Nanobody substitutions against a STAS domain-containing protein

The target was a STAS domain-containing protein from Hyphomicrobiales, possibly one domain of a longer chain. Its site combined strand residues, neighboring loops and a helix. The binder was a 121-residue nanobody, and both chains were numbered sequentially rather than by an antibody scheme. No binder was made or assayed; all structures and outcomes were computed.

Target sequence: MAKVVLIGEDMDAAAMARLKPLFEELAAGTDDVTLDLTGVDFVDSSGIGGLVFLYKRLRLGSRKLRLRGARGQPLQLIAHLRLSDLIEGGKA

Starting binder: QVQLQESGGGLVQPGGSLRLSCAASGFTFSKNMMNWVRQAPEKGLEWVSVINASGGKTTYADSVKGRFTVSRDNAKNTLYLQMNSLKPEDAAQYYCAKIDSRRPSLEHAVRGQGTQVTVSS

The two are predicted to dock like this:
Amino acid sequence: MAKVVLIGEDMDAAAMARLKPLFEELAAGTDDVTLDLTGVDFVDSSGIGGLVFLYKRLRLGSRKLRLRGARGQPLQLIAHLRLSDLIEGGKA
Amino acid sequence: QVQLQESGGGLVQPGGSLRLSCAASGFTFSKNMMNWVRQAPEKGLEWVSVINASGGKTTYADSVKGRFTVSRDNAKNTLYLQMNSLKPEDAAQYYCAKIDSRRPSLEHAVRGQGTQVTVSS
């Protein structure tokens, strides 16, 4: 079963500090994770660090991380960093 | 306190259309992304669509993509769902939902009482 989390704020250092307990909880869980990024207009290095942390922790448990709804800057940054395999439905 | 009131449901034949509305109050609507979710009898909540705060970005569940359109009017604090080409499997209680930023899963979202959509042949 995939747990769906909808992020409704930019993923910068302040937001990632507030989201750290949730990301640790998701990593410690048992479900695949989908992050909906429709509400996210900007991602910086802190945001990317959070995504990579979650991806690596889920992968250790043979769990998947999927990203949906990324558009604009978040999509462009994810693609630039060669993380497009996380995008739900592939490179759209 | 957050209050959401859904309306616009009804009985429709397969292939028909309905337009749902959600009146919002008790929070700054224009600064919050909004969701539609639905629940059929004896089933869990199913996410349908999300729209960002400005209304410029939308995402849909695969089961409704191409048939449903979410929109919002921030001057009227109202969320909409246009449902076209309705199928029997779309029959459900429909809710608009506001995500709790500290617990941003649908399980913890605030919902209204919902509006019933029935699709019968």
């Amino acid at each position: 079963m995939a747990k769906v989390v909808l992020i409704g704020e930019d993923m910068d250092a302040a937001a990632m500090a507030r989201l750290k307990p949730l990301f640790e909880e998701l990593a410690a869980g048992t479900d695949d994770v989908t992050l909906d990024l429709t509400g996210v207009d900007f991602v910086d290095s802190s945001g990317i660090g959070g995504l990579v942390f979650l991806y690596k922790r889920l992968r250790l448990g043979s769990r998947k991380l999927r990203l949906r709804g990324a558009r604009g800057q978040p999509l462009q940054l994810i693609a630039h960093l060669r993380l497009s395999d996380l995008i739900e439905g592939g490179k759209a | 306190q957050v209050q959401l009131q859904e309306s616009g449901g009804g009985l429709v034949q397969p292939g028909g259309s309905l337009r749902l509305s959600c009146a919002a109050s008790g929070f700054t609507f224009s600064k919050n992304m909004m969701n539609w979710v639905r629940q059929a009898p004896e089933k869990g909540l199913e996410w349908v669509s999300v729209i960002n705060a400005s209304g410029g970005k939308t995402t849909y569940a695969d089961s409704v993509k191409g048939r449903f359109t979410v929109s919002r009017d921030n001057a009227k604090n109202t969320l909409y769902l246009q449902m076209n080409s309705l199928k029997p499997e779309d029959a459900a209680q429909y809710y608009c939902a506001k995500i709790d930023s500290r617990r941003p899963s649908l399980e913890h979202a605030v919902r209204g009482q919902g509006t019933q959509v029935t699709v019968s042949s």

1. T58D and T59N changed CDR2, where Thr58 grazed target Thr38 and Arg71, while Thr59 hydrogen-bonded to target Thr38 and lay against Arg68. With both in place, the binder was predicted to underperform the running best. Asp58 made a backbone hydrogen bond to target Arg71, but Asn59 kept only glancing contacts, possibly the greater loss.

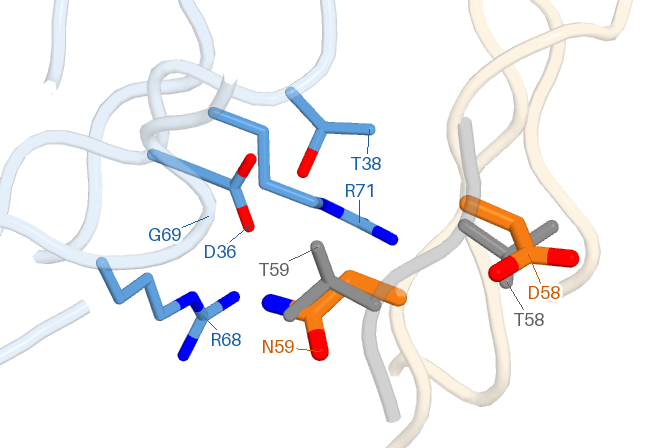
T58D and T59N, with old side chains gray, new ones orange, and target residues, including Thr38, Arg68 and Arg71, blue. These views use one predicted model apiece and draw its polar contacts as dashes; a bond that most other predictions lack is treated as absent in the text.

2. G56L replaced a CDR2 glycine that brushed target Arg71. Within the binder, the change left predicted affinity about the same, and it was not kept. Binder Thr59 gained contact with target Gly69, but Leu56 found no lasting partner, which probably left its hydrophobic side chain unused.

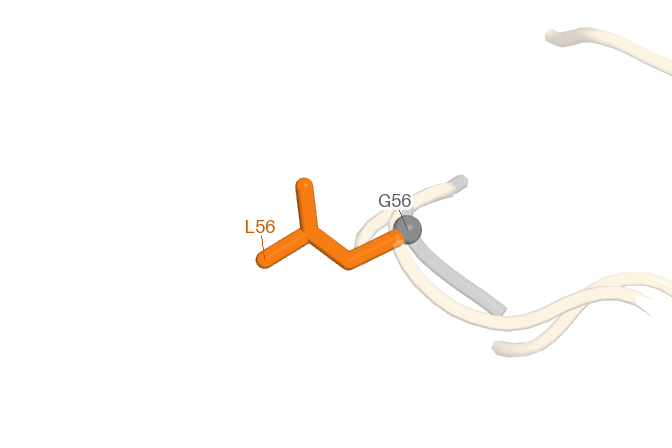
G56L, with no target residue near enough to draw.

3. V50E and T59Q replaced CDR2's Val50, which rested on target Leu6 and Thr38, and Thr59, which hydrogen-bonded to that threonine. This pair on the binder: predicted binding sharply down versus the running best. No reliable complex emerged. Burying a carboxylate beside leucine may have been costly, though neither substitution was isolated.

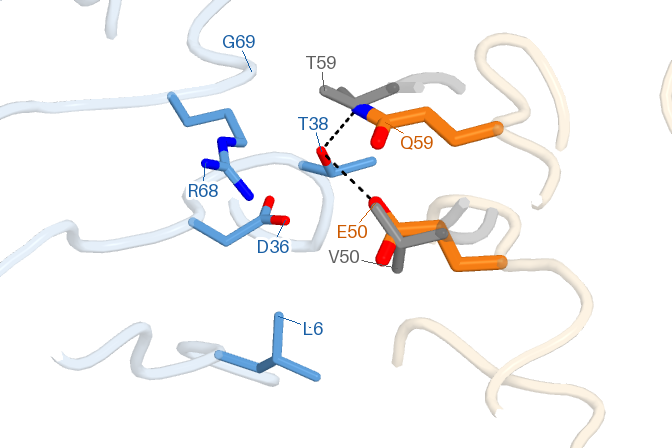
V50E and T59Q near target Leu6, Asp36, Thr38 and Arg68.

4. G56P and T59A altered binder Gly56, near target Arg71, and binder Thr59, against target Thr38 and Arg68. Relative to the running best, they made the modelled interaction far weaker. The mutant's placement was uncertain. Alanine lacked the hydrogen-bonding hydroxyl, and proline may have strained the loop.

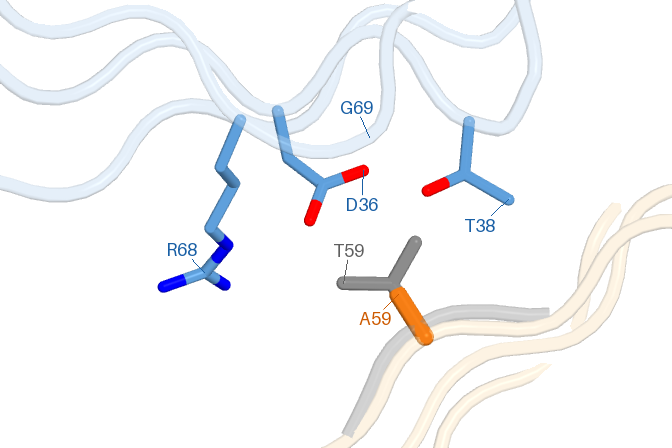
T59A laid onto the earlier design's pose, near target Thr38 and Arg68.

5. K57R and P104F spanned two loops. CDR2's Lys57 formed a salt bridge with target Asp41 and a hydrogen bond to the Val40 backbone. CDR3's Pro104 sat on target Val5 and Leu22, bonding backbone to backbone with Leu6. In the prediction, the mutant seemed to bind far less strongly than the running best. Its contacts were unresolved, but phenylalanine may have disrupted a proline-shaped loop, or arginine may have fitted poorly despite keeping the charge.

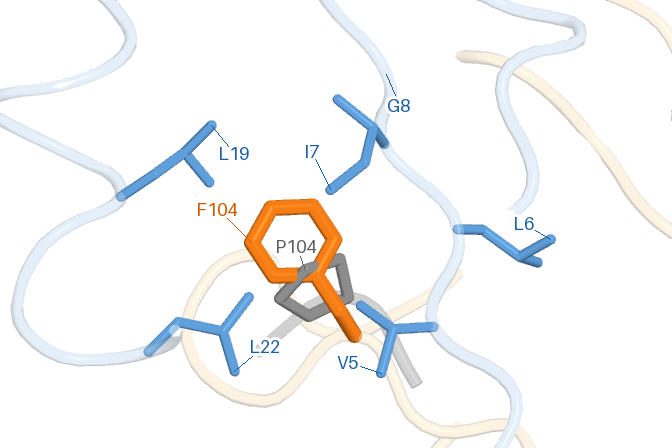
P104F near target Val5, Leu6, Leu19 and Leu22.

6. G56Q and T59V replaced the binder glycine skimming target Arg71 and the threonine bonded to target Thr38. With these in place, the binder was predicted to fall far short of the running best. No dependable binding geometry resulted. Valine preserved threonine's shape without its hydroxyl, suggesting that this group mattered, although Gln56 could have contributed.

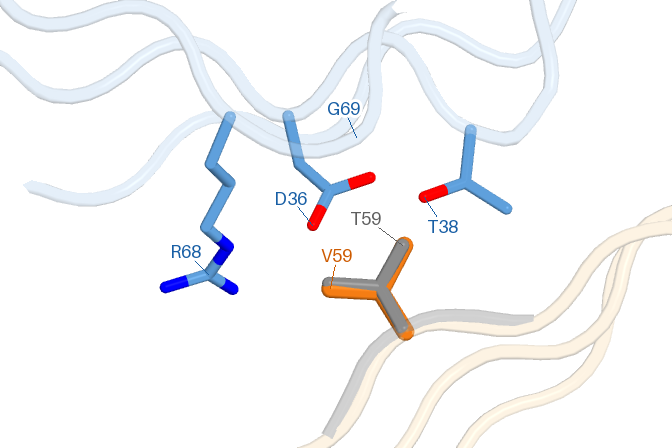
T59V overlaid on the earlier design's pose, beside target Thr38 and Arg68.

7. K57L and T59V exchanged the CDR2 partners of target Asp41 and Thr38. Within the binder, the changes greatly decreased computed affinity. The mutant could not be placed reliably, plausibly because hydrocarbon side chains could supply neither the salt bridge nor the hydrogen bond.

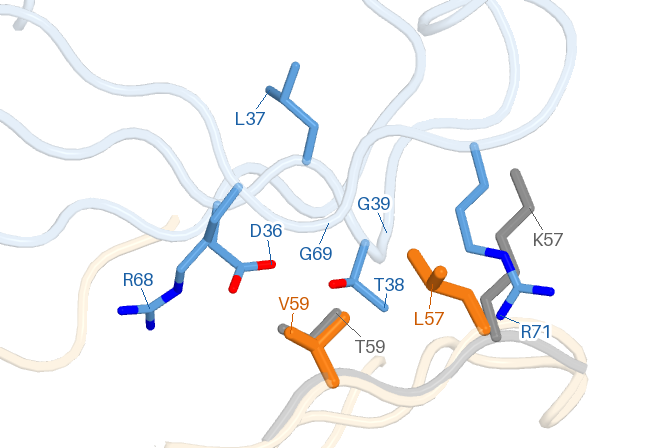
K57L and T59V on the earlier design's pose, near target Thr38, Arg68 and Arg71.

8. T59F and P104I changed binder Thr59, against target Thr38 and Arg68, and binder Pro104, against target Val5 and Leu22. These substitutions on the binder: predicted binding far below the running best. The interface was undetermined. Phenylalanine may have crowded a polar patch, while isoleucine gave up proline's backbone constraint.

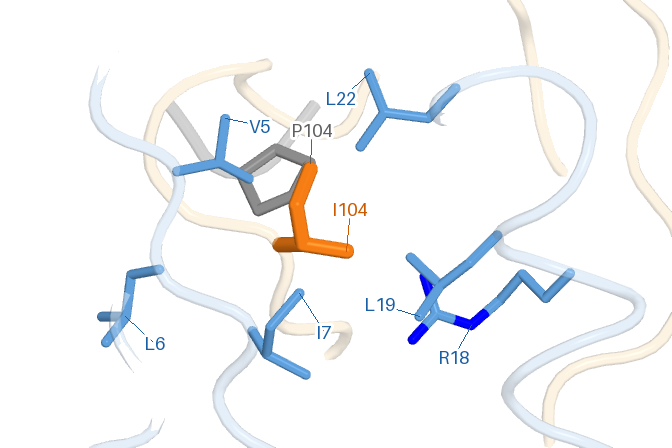
P104I beside target Val5, Leu6, Leu19 and Leu22.

9. V50E and L106I replaced CDR2 and CDR3 residues that both leaned on target Leu6. Relative to the running best, still the starting binder, they made the predicted interaction much weaker. No trustworthy arrangement was found. As in mutant 3, charge in a hydrophobic contact was a plausible cause, though isoleucine's branching could also have mattered.

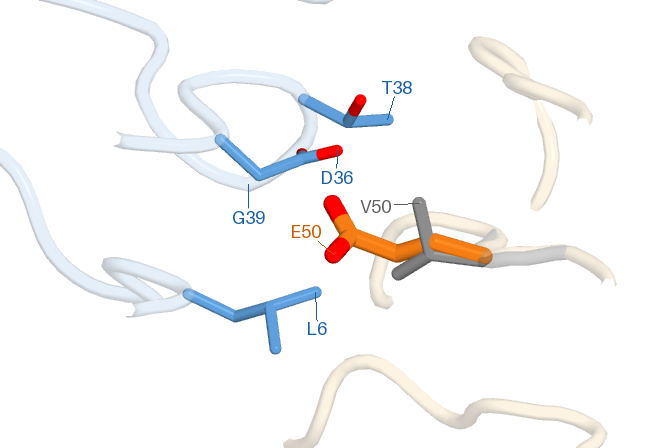
V50E placed on the earlier design's pose, near target Leu6, Asp36 and Thr38.

10. S105N changed a CDR3 serine that only just reached target Val4. The mutant seemed, by computation, to bind more strongly than the running best, and was carried forward. Asn105 lightly touched target Val4, Val5, Leu22 and Leu26, while binder Leu106 gained packing and a backbone-to-backbone hydrogen bond with target Val4. The benefit may therefore have come from seating the loop along the strand.

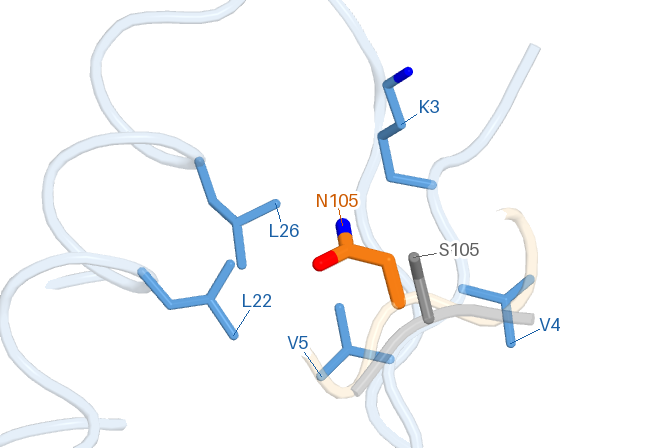
S105N near target Val4, Val5, Leu22 and Leu26.

11. M33L and N35T altered CDR1, where Met33 covered target Leu6, Ile7 and Gly8, and Asn35 grazed that leucine. With both in place, the binder was predicted to outperform the running best, and both were retained. Leu33 and Thr35 each packed against target Leu6, and Leu33 kept target Gly8. Binder Asn105 settled on target Leu22, while binder Val50 and Leu106 lost their packing on target Leu6. The less polar threonine may have suited that leucine, but the two effects were not separated.

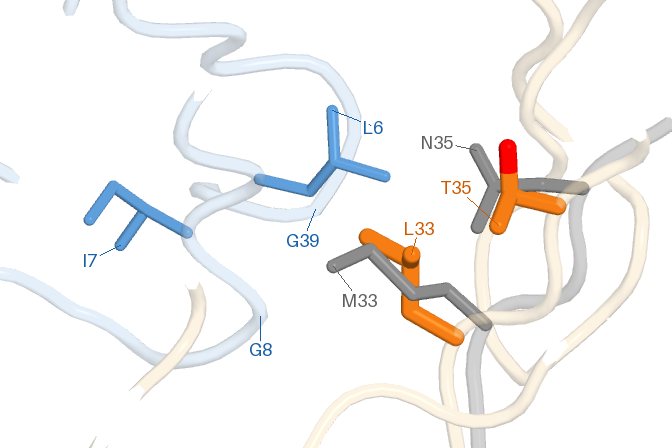
M33L and N35T around target Leu6, Ile7 and Gly8.

12. S101K and N105I changed CDR3's Ser101, which skimmed target Glu9 and Leu19, and its Asn105, which rested on target Leu22. Within the binder, the pair increased predicted affinity and joined the running best. Both new side chains made only faint contacts, and binder Lys57 gained packing on target Arg71. Lysine may have complemented target Glu9 and isoleucine the hydrophobic surroundings, but the contacts did not clearly explain the gain.

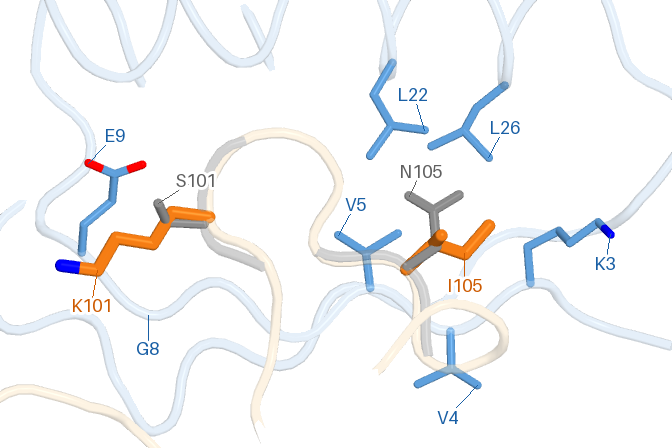
S101K and N105I near target Val4, Val5, Glu9 and Leu22.

13. I99Y and L106W enlarged CDR3's Ile99, on target Leu6, and its Leu106, which packed and backbone-bonded with target Val4. These aromatics on the binder: modelled binding steeply down versus the running best. Tyr99 spread over target Leu6, Ile7 and Gly8, hydrogen-bonding to the glycine's backbone. Trp106 contacted target Val4 and Leu6 but lost the backbone bond. Binder Arg103 lost its salt bridge to target Glu25, and binder Asp62 approached the like-charged target Glu88, suggesting that the bulk had shifted the interface.

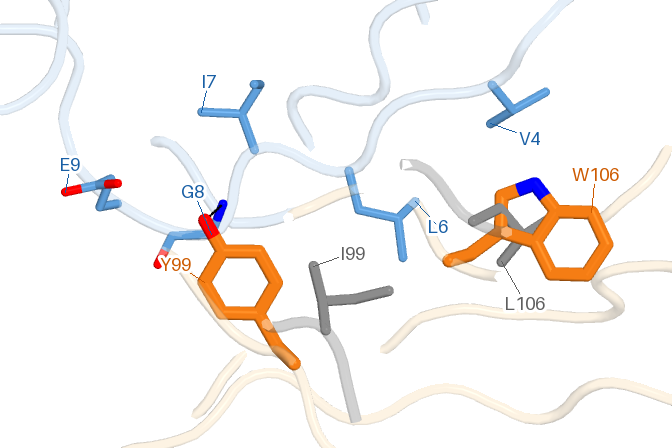
I99Y and L106W beside target Val4, Leu6, Ile7 and Gly8.

14. K57Q and I105W replaced binder Lys57, which engaged target Asp41 and Arg71, and binder Ile105, which brushed target Val4, Val5 and Leu22. Relative to the running best, they made the computed interaction weaker. Gln57 hydrogen-bonded to target Arg71, and Trp105 lay across target Lys3, Leu22, Glu25 and Leu26. Losing the salt bridge may have outweighed the added packing.

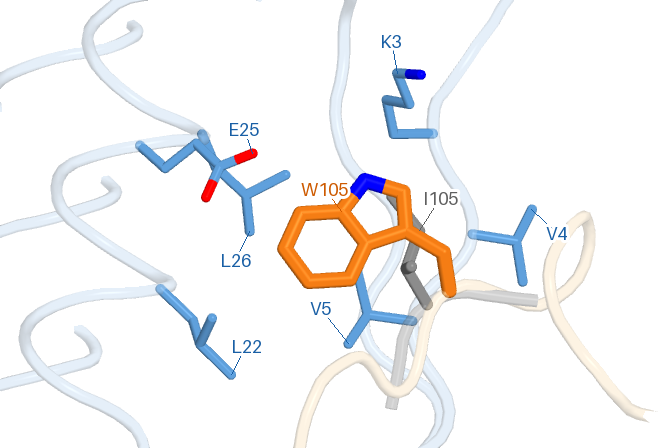
I105W beside target Lys3, Leu22, Glu25 and Leu26.

15. N52V and I99L changed CDR2's Asn52, marginally touching target Thr38 and Gly39, and CDR3's Ile99, against target Leu6. The modelled mutant seemed to bind about as strongly as the running best and was not adopted. Val52 packed against target Thr38 and Leu99 kept target Leu6, while binder Leu33 lost target Gly8. Small gains and losses probably cancelled.

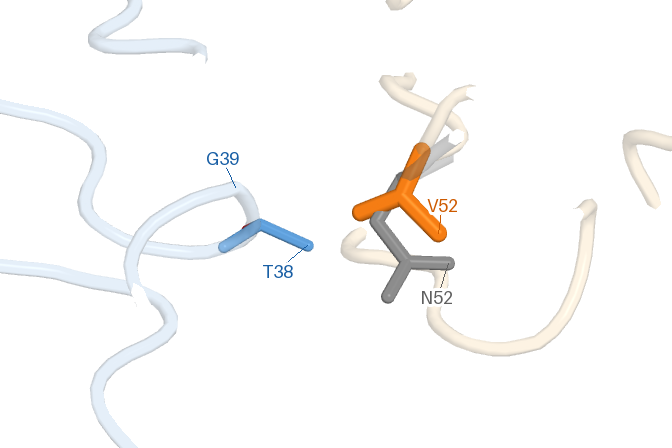
N52V near target Thr38 and Gly39.

16. P104Y and E107W replaced CDR3's Pro104, nestled against target Val5, Leu19 and Leu22, and its Glu107, salt-bridged to target Lys3. With both in place, the binder was predicted to underperform the running best by a wide margin. Its position on the target was unclear. Tyrosine may have overfilled the proline's niche, and tryptophan could not replace the charge pair.

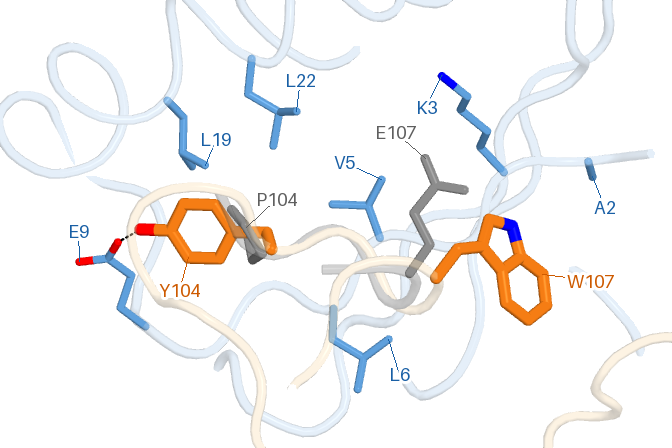
P104Y and E107W near target Lys3, Val5, Leu19 and Leu22.

17. T35Y and P104W changed binder Thr35, resting on target Leu6, and binder Pro104, bonded to that leucine's backbone. Within the binder, they sharply decreased expected affinity. No convincing complex formed in the model, perhaps because one or both rings were too large for these close contacts.

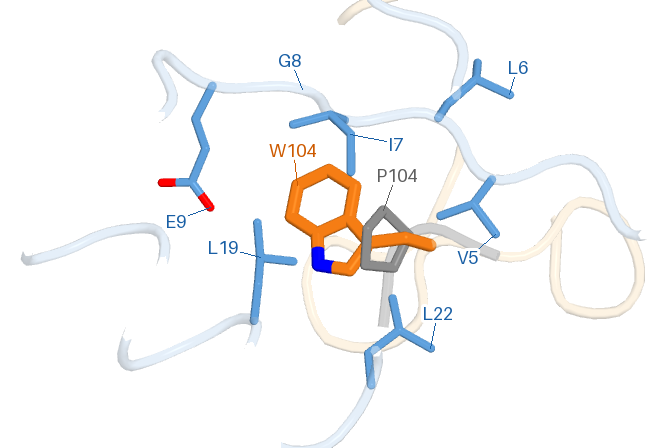
P104W near target Val5, Leu6, Leu19 and Leu22.

Mutant 12 was the best overall and was predicted to bind far better than the start. It carried M33L, N35T, S101K and S105I, the last by way of asparagine.

Final binder: QVQLQESGGGLVQPGGSLRLSCAASGFTFSKNLMTWVRQAPEKGLEWVSVINASGGKTTYADSVKGRFTVSRDNAKNTLYLQMNSLKPEDAAQYYCAKIDKRRPILEHAVRGQGTQVTVSS

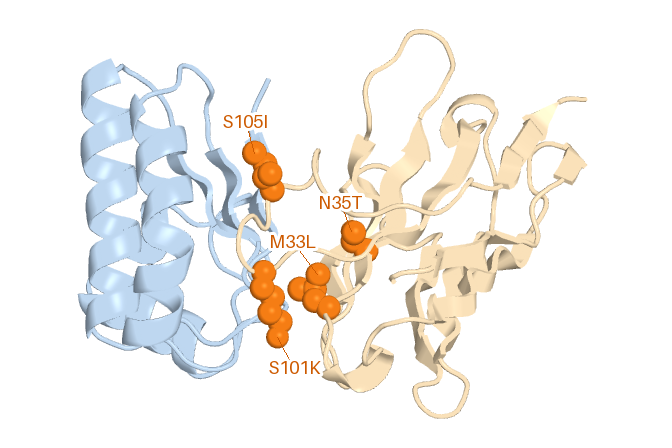
The final complex, with the target pale blue, the binder pale orange and side chains differing from the start as orange spheres.

The predictions favored compact binder side chains around target Leu6: Leu33, Thr35 and isoleucine or leucine at position 99. In CDR3, they favored Pro104 against target Val5, Leu19 and Leu22, with backbone bonds from binder Pro104 and Leu106 to target Leu6 and Val4. Binder Arg103 and Glu107 complemented target Glu25 and Lys3, while binder Lys101 and Ile105 were favored together despite sparse contacts. CDR2 did best with Lys57 facing target Asp41, Thr59 hydrogen-bonding to target Thr38 and Arg71, and its own small, nonpolar Val50 against that threonine.

The predictions disfavored mutants that replaced binder Lys57, Thr59 or Pro104, put glutamate at position 50, or brought large aromatics against the target strand. Those substitutions all came in pairs, so their individual costs remained inferences. Overall, preserving backbone pairing and salt bridges appeared to matter more than adding bulk.